# Shaping a minibinder for a Micromonospora repeat protein

The site on this tetratricopeptide repeat-containing protein from Micromonospora haikouensis poses a mixed chemical problem. Arginines crowd around an exposed tyrosine on a largely helical surface, with small and nonpolar residues to either side. A binder has to cover the greasy parts while accommodating charged groups that are costly to strip of water. The starting design is a 68-residue minibinder that approaches the site with two helices joined by a loop.

Target sequence: MYLNRTLRLVPTTKVRDRATYVIRRASAQAQLGEADHAASLLAEAIPLIREAPSERNLRRVVRARQRLPFTKIDPRARALDAQLATLGA

Starting binder sequence: SLKEIRKLLEEYRSELDQDKELIAKLKAQGYTKITILFEKFRKKIKKYVEKQEKEVEKEEKEEKEEEQ

Co-folded model of the target and the binder:
């Protein structure tokens, strides 16, 4: 039997806030020059945005991706861009 | 389960603790705006985690008492 609090640990509003937090961490890492870590964090944010859709978070993740210093042929950029396309970005 | 919930909360707590160093690096570099935004959401997530940790602790105590 699921505890009635399982859904409360990850309610839609908290998933949205988690996505924002992960995106902010990615932006912070990118600002400090940790581009690989930033890309990994943006990839982690995408399923959260899909679960709790938000235009503001979509704009945030797109802007954060655009600031990464990867060439368009880099496998990390291509993988992330493919995931972003599933959000309609 | 309470075990899965506790593991998730421990992961969030670990991230929150690691982010203290990230914030310190941002401040040292003078990145004021991004620091403010990041700190705002860290506080929000931290408050949520603390609330849920108390609820899990209460439920674990109740389960232990029911077993006795």
């Amino acid at each position: 039997m699921y505890l009635n609090r399982t859904l409360r640990l990850v309610p839609t509003t908290k998933v949205r806030d988690r996505a924002t937090y992960v995106i902010r961490r990615a932006s912070a890492q990118a600002q400090l020059g940790e581009a690989d870590h930033a890309a990994s964090l943006l990839a982690e944010a995408i399923p959260l945005i899909r679960e709790a859709p938000s235009e503001r978070n979509l704009r945030r993740v797109v802007r954060a991706r655009q600031r990464l210093p990867f060439t368009k042929i880099d496998p990390r950029a291509r993988a992330l861009d493919a995931q972003l396309a599933t959000l309609g970005a | 389960s309470l075990k899965e919930i506790r593991k998730l909360l421990e992961e969030y707590r670990s991230e929150l603790d690691q982010d203290k160093e990230l914030i310190a690096k941002l401040k040292a570099q003078g990145y004021t705006k991004i620091t403010i935004l990041f700190e705002k959401f860290r506080k929000k997530i931290k408050k949520y985690v603390e609330k849920q940790e108390k609820e899990v602790e209460k439920e674990e105590k109740e389960e232990k008492e029911e077993e006795q």

All structures here are computer models, and the effects on binding are predictions drawn from them, not measurements. Mutations are always in the binder, and each mutant is built from and compared with the current lead, initially the starting design.

## 1. Phe38Gln

Phe38, in the binder's second helix, lies against target Tyr21, Arg24 and Arg25. With glutamine here, predicted affinity decreases sharply, and the mutant is dropped. The model gives no reliable bound arrangement. A flat, nonpolar ring suits a tyrosine flanked by arginine stems, and a flexible amide is probably a poor substitute.

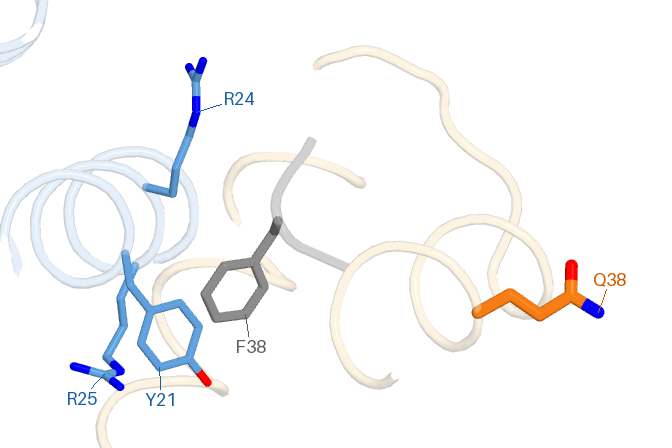
Phe38Gln overlaid on the earlier design's pose, with the old side chain gray, the new one orange, and target Tyr21, Arg24 and Arg25 blue. Throughout, dashed lines are the polar contacts of just the one model drawn; the description keeps to bonds found in a majority of the models.

## 2. Ile34Leu + Glu55Gln

Both positions are in the second helix, where Ile34 covers target Ser27 and Ala28, and Glu55 has no lasting contact. The pair is expected to hurt badly and is not kept. Leu34 retains those partners and adds target Gln31, while Gln55 stays unengaged. However, binder Ile5 and Leu16 lose their contacts with target Leu9 and Tyr21. Leucine's different branching may shift how the helices sit, though neither mutation is tested alone.

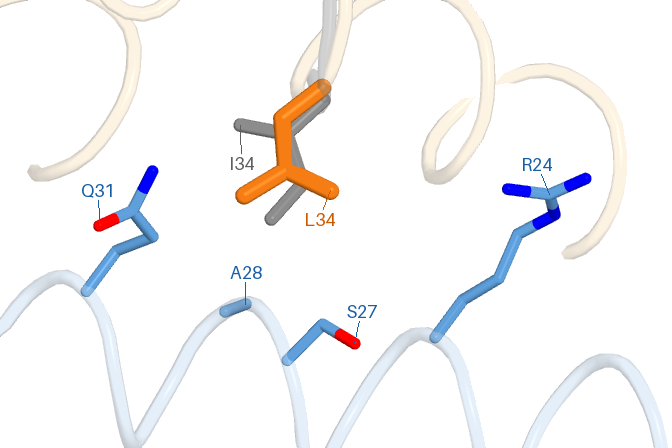
Ile34Leu beside target Arg24, Ser27, Ala28 and Gln31.

## 3. Leu9Lys + Tyr48Met

Binder Leu9, in the first helix, has no steady partner on the target, while Tyr48, in the second, rests on target Lys14. Predicted affinity decreases, so the current lead stands. Lys9 is also unengaged, and Met48 reaches target Lys14 and Asp17, but binder Ile5 leaves target Leu9 and binder Phe41 leaves Asp17. Either the missing ring or weaker packing within the binder could be responsible.

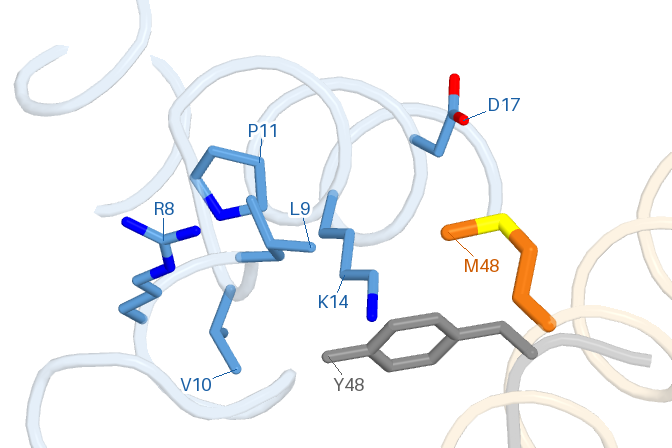
Tyr48Met with target Arg8, Leu9, Val10, Pro11, Lys14 and Asp17.

## 4. Leu8Val + Glu55Tyr

Leu8, in the first helix, only grazes target Val10, and Glu55 sits outside the interface. Predicted affinity is essentially unchanged, and neither mutation is adopted. Val8 and Tyr55 form no persistent target contacts, so there seems to be little to gain or lose in this exchange.

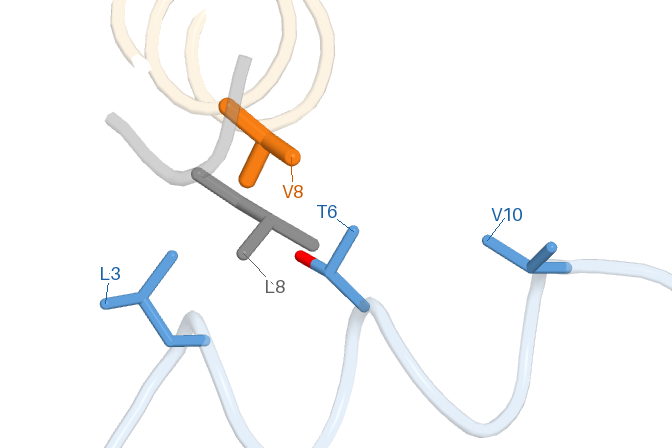
Leu8Val near target Leu3, Thr6 and Val10.

## 5. Leu26Arg

Late in the first helix, Leu26 nestles against target Ala28 and Leu32. Arginine is expected to hurt severely and is rejected. No dependable complex emerges from the modelling. The likely problem is a long, charged side chain on a nonpolar patch that offers it no counter-charge.

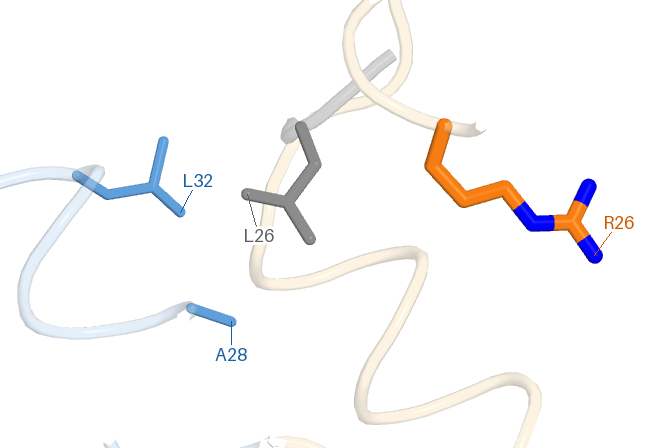
Leu26Arg superimposed on the earlier design's pose, with target Ala28 and Leu32.

## 6. Ile5Ala

Ile5, near the start of the first helix, leans on target Leu9. Trimming it to alanine decreases predicted affinity, so isoleucine stays. Ala5 only brushes target Thr6 and Leu9. A methyl group appears too short to maintain this hydrophobic contact at the edge of the site.

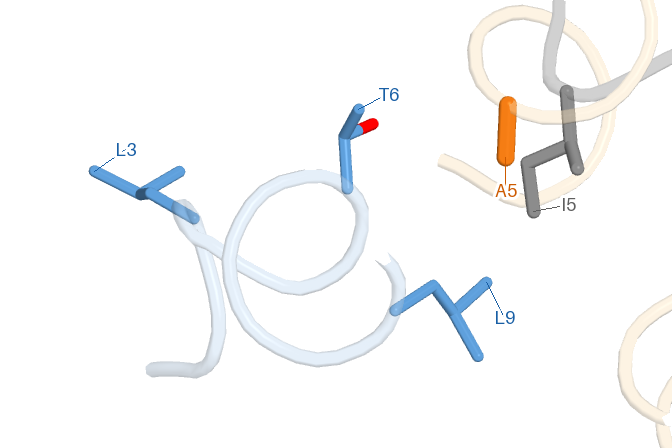
Ile5Ala opposite target Leu3, Thr6 and Leu9.

## 7. Leu37Glu + Phe38Gln

These second-helix neighbors share target Arg24, with Phe38 also covering Tyr21 and Arg25. The double mutation is expected to hurt and is set aside. Both new side chains make only glancing contact with the old partners. Binder Glu11 gains a salt bridge to target Arg18, and binder Gln18 a hydrogen bond to Arg25, but binder Glu15 and Asp19 lose their bridges to Arg25. The penalty is smaller than for Phe38Gln alone, perhaps because Glu37 adds negative charge near the arginines, although it forms no salt bridge.

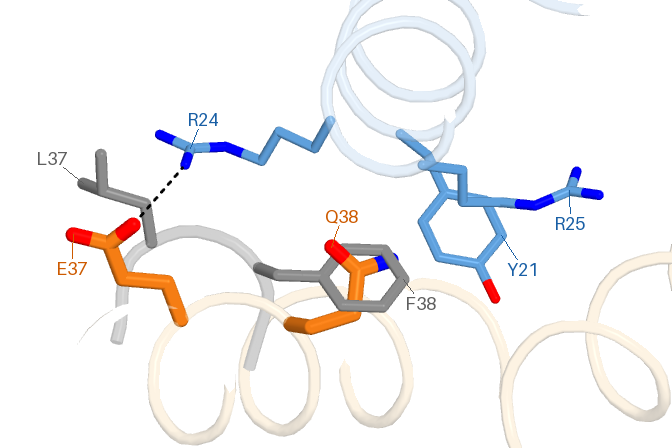
Leu37Glu + Phe38Gln facing target Tyr21, Arg24 and Arg25.

## 8. Arg42Phe

Arg42, in the second helix, runs alongside target Tyr21. Predicted affinity decreases with phenylalanine, which is not retained. Phe42 still meets the tyrosine, but the salt bridge from binder Glu15 to target Arg25 disappears. Arginine may help organize the nearby polar side chains in a way that a plain ring cannot.

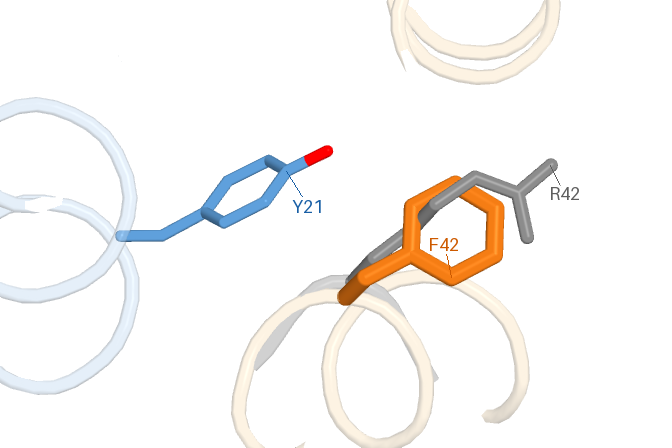
Arg42Phe next to target Tyr21.

## 9. Tyr12Trp

Tyr12, in the first helix, lies against target Arg18. Tryptophan increases predicted affinity, and this mutant becomes the current lead. Trp12 keeps the same partner, and its broader, electron-rich ring plausibly suits arginine better. The gain comes even though binder Lys44 loses its salt bridge to target Asp17 and binder Glu15 ends up near the like-charged target Glu44.

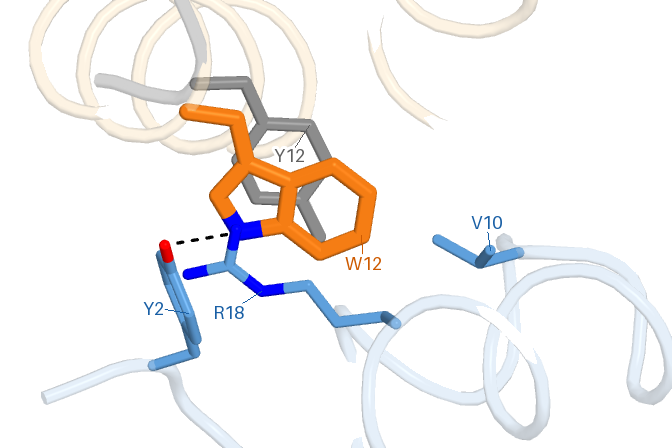
Tyr12Trp with target Tyr2, Val10 and Arg18.

## 10. Glu11Phe + Leu22Ile

In the first helix, Glu11 skims target Met1 and Tyr2, while Leu22 contacts target Ala28 and Gln29. Together the mutations are expected to help, and both carry forward. Phe11 lightly touches target Arg18, and Ile22 settles against target Arg25 and Gln29. Binder Trp12 now also reaches target Val10, while binder Phe41 lets go of Asp17. Better nonpolar coverage along the first helix may explain the gain, which cannot be assigned to either mutation.

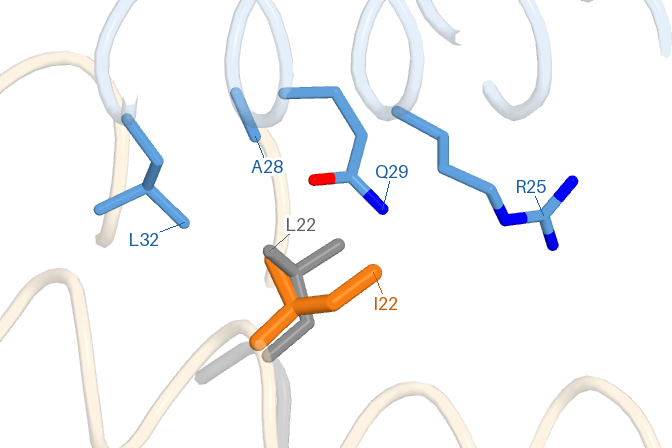
Leu22Ile among target Arg25, Ala28, Gln29 and Leu32.

## 11. Tyr31Phe + Glu50Asp

Tyr31, in the binder's loop, covers target Gln31 and Leu32, and Glu50, in the second helix, has no regular partner. Predicted affinity increases, making this the current lead. Phe31 keeps the same neighbors and Asp50 stays off the target, so the contacts do not explain the gain. Removing a hydroxyl beside a leucine could help, but that mutation is not isolated.

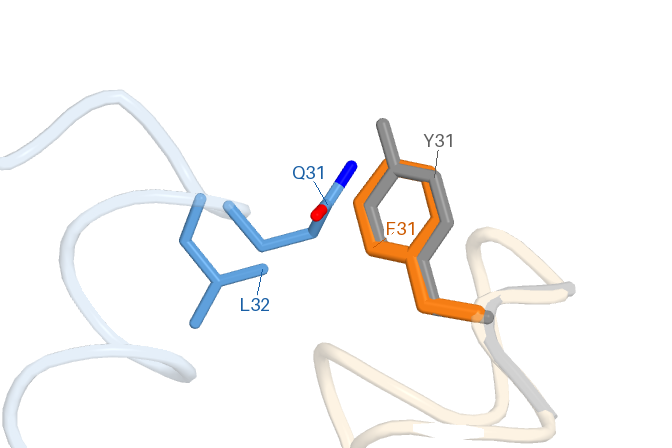
Tyr31Phe against target Gln31 and Leu32.

## 12. Glu4Gln + Leu37Ile

Glu4, early in the first helix, grazes target Thr6 and Leu9, while Leu37 rests on target Arg24. This combination is expected to hurt and goes no further. Gln4 just reaches Thr6, and Ile37 stays on Arg24. Binder Leu26 and Phe41 pick up target Gln31 and Arg24, respectively, but binder Phe11 loses the contact with target Tyr2 that it makes in the current lead. These small trades leave the cause unclear.

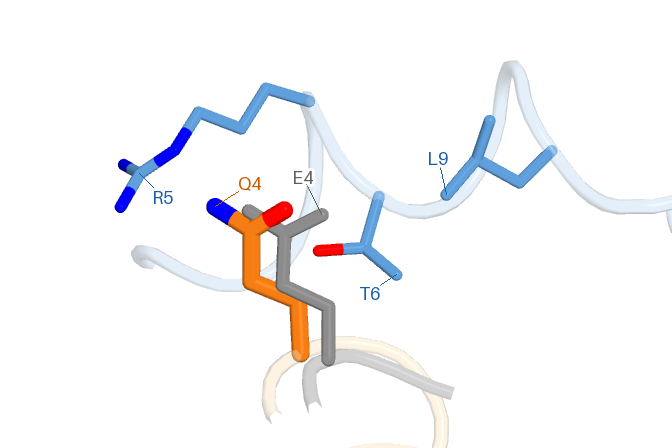
Glu4Gln near target Arg5, Thr6 and Leu9.

## 13. Glu4Pro + Phe11Leu

Glu4 sits loosely by target Thr6 and Leu9, and Phe11 meets target Tyr2. Predicted affinity holds roughly level, and the current lead is retained. Pro4 fits against Tyr2 and Thr6, whereas Leu11 has no steady contact. Proline is often tolerated in a helix's first turn, and here it may make up for the lost ring by taking over Tyr2.

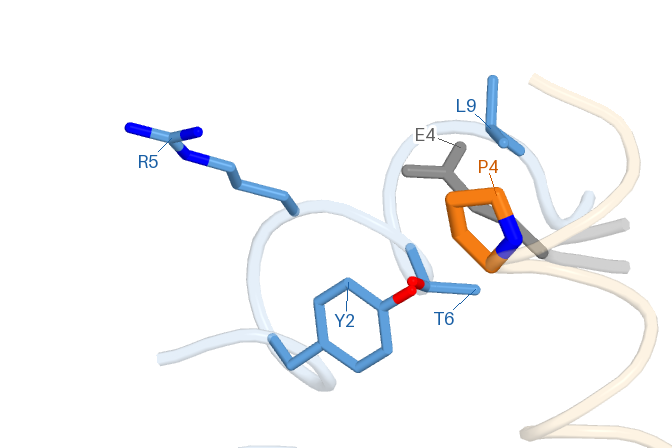
Glu4Pro with target Tyr2, Arg5, Thr6 and Leu9.

## 14. Phe41Glu + Ile45Val

In the second helix, Phe41 touches target Thr20 and Tyr21, and Ile45 spans target Asp17, Arg18 and Tyr21. The pair is expected to make little difference and is not taken up. Glu41 keeps the old partners and adds target Arg24, Val45 retains only Tyr21, and binder Phe38 extends to target Ala28. An acid near Arg24 may offset the reduced nonpolar bulk, though no salt bridge appears.

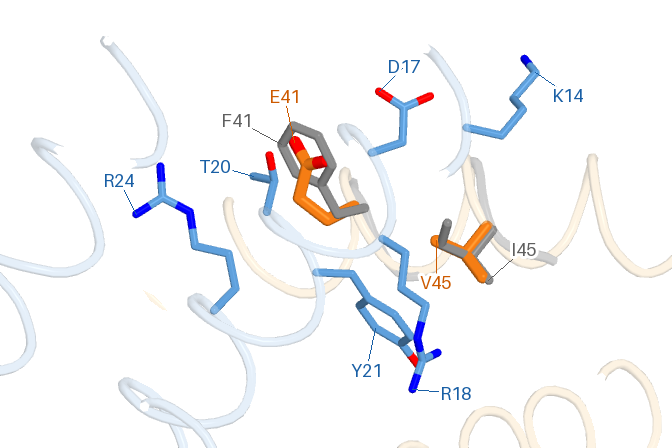
Phe41Glu + Ile45Val facing target Lys14, Asp17, Arg18, Thr20, Tyr21 and Arg24.

## 15. Phe38Tyr

This mutation adds a hydroxyl to the ring that sits among target Tyr21, Arg24 and Arg25. Predicted affinity decreases, and phenylalanine remains. Tyr38 exchanges Arg24 for target Ala28. Binder Gln18 gains a hydrogen bond to Arg25, but binder Phe11, Glu15 and Leu16 lose packing against target Tyr2, Arg25 and Tyr21, respectively. Even a small polar addition seems to disturb the fit here.

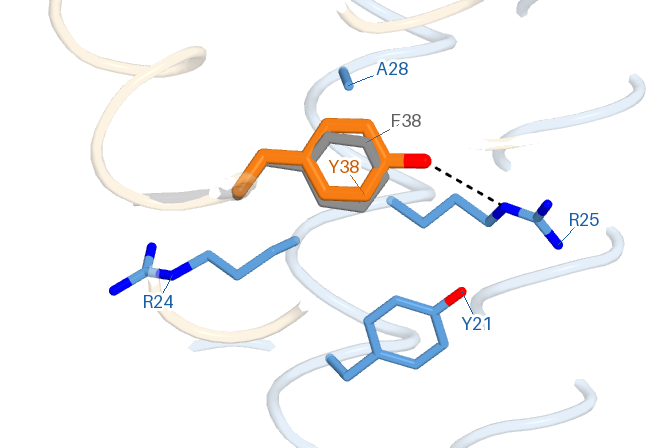
Phe38Tyr among target Tyr21, Arg24, Arg25 and Ala28.

## 16. Phe38Glu

Glutamate replaces the same ring, which contacts target Tyr21, Arg24 and Arg25. It is expected to hurt greatly and is discarded. The model cannot place this binder with confidence. Despite the neighboring arginines, opposite charge apparently cannot replace nonpolar packing, in keeping with the glutamine and tyrosine results.

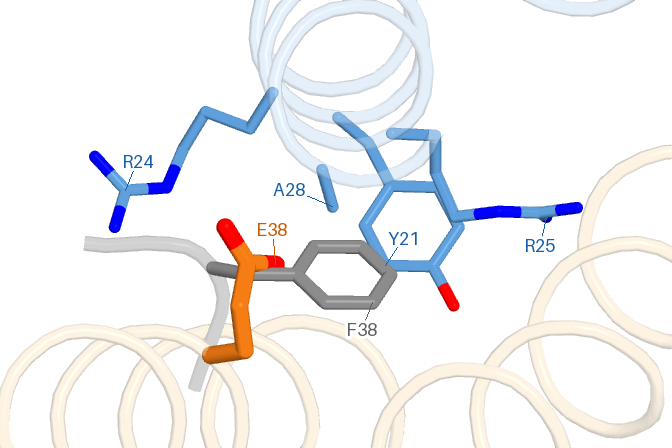
Phe38Glu with target Tyr21, Arg24, Arg25 and Ala28.

## 17. Glu15Gln + Arg42Asn

Glu15, in the first helix, forms salt bridges with target Arg18 and Arg25 while lying near target Glu44, and Arg42 flanks target Tyr21. Predicted affinity decreases steeply, leaving the current lead in place. Gln15 offers only a hydrogen bond to Arg25, and Asn42 hardly reaches Tyr21. Binder Trp12 and Asp19 gain packing against Tyr21, but binder Phe11 and Tyr48 lose target Tyr2 and Pro11. The missing salt bridges probably matter, although shortening residue 42 may contribute too.

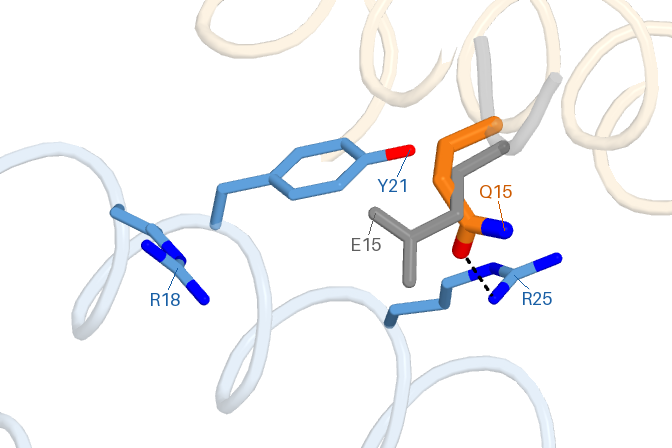
Glu15Gln beside target Arg18, Tyr21 and Arg25.

## 18. Phe31Ser + Tyr48Val

Phe31 caps target Gln31 and Leu32, while Tyr48 spreads across target Val10, Pro11 and Lys14. A large decrease in predicted affinity follows, and the mutant is not kept. Ser31 hydrogen-bonds to Gln31 but leaves Leu32, and Val48 reaches only Lys14. Binder Leu16 and Ile34 also lose target Tyr21 and Ser27. Removing rings at opposite ends of the interface likely sacrifices too much surface, though their separate shares are unknown.

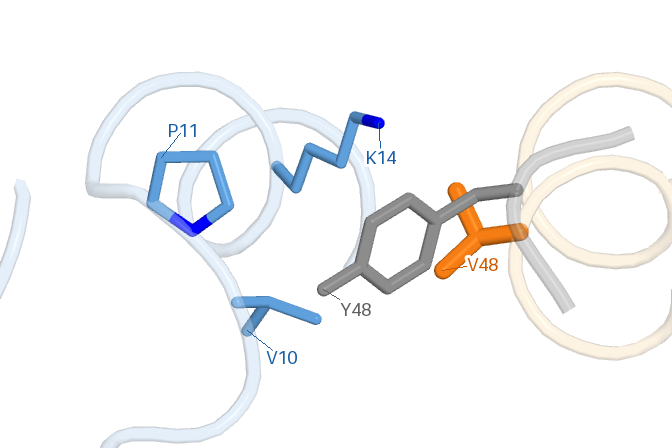
Tyr48Val near target Val10, Pro11 and Lys14.

## What the target wants from a binder

The best design carries Glu11Phe + Tyr12Trp + Leu22Ile + Tyr31Phe + Glu50Asp. Its interface is modelled with confidence, and its predicted affinity is far higher than that of the starting design.

Final binder sequence: SLKEIRKLLEFWRSELDQDKEIIAKLKAQGFTKITILFEKFRKKIKKYVDKQEKEVEKEEKEEKEEEQ

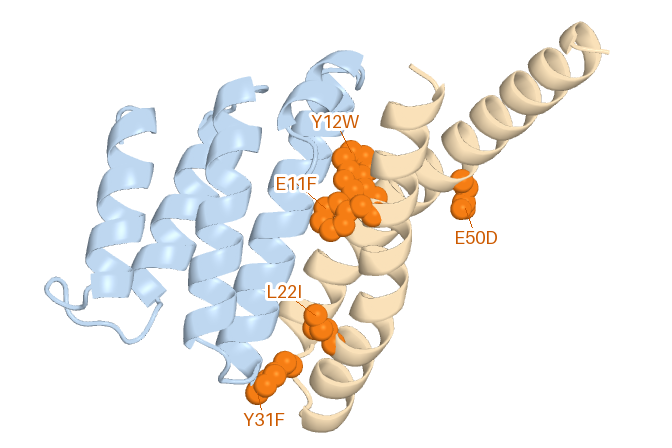
The final complex, with the target pale blue, the binder pale orange, and side chains that differ from the start as orange spheres.

The predictions favor a nonpolar core with charge partners alongside. Single mutations give the clearest evidence: binder position 38 prefers phenylalanine against target Tyr21 and the adjacent arginines, and position 26 prefers leucine to arginine on target Ala28 and Leu32. Position 12 favors tryptophan against target Arg18, position 5 needs nonpolar reach to target Leu9, and position 42 does better with arginine than phenylalanine.

Paired mutations suggest, less firmly, keeping rings at binder positions 31 and 48, isoleucine at 34, and an acid at 15, which joins Asp19 in pairing with the target's arginines. Phe11 with Ile22 is also favored, while positions 41 and 45 tolerate at least one joint change.

The models argue against polar groups at position 38, positive charge at 26, and shrinking the side chains that hold the ends of the interface. Charge complementarity appears useful beside the core, but not as a replacement for it.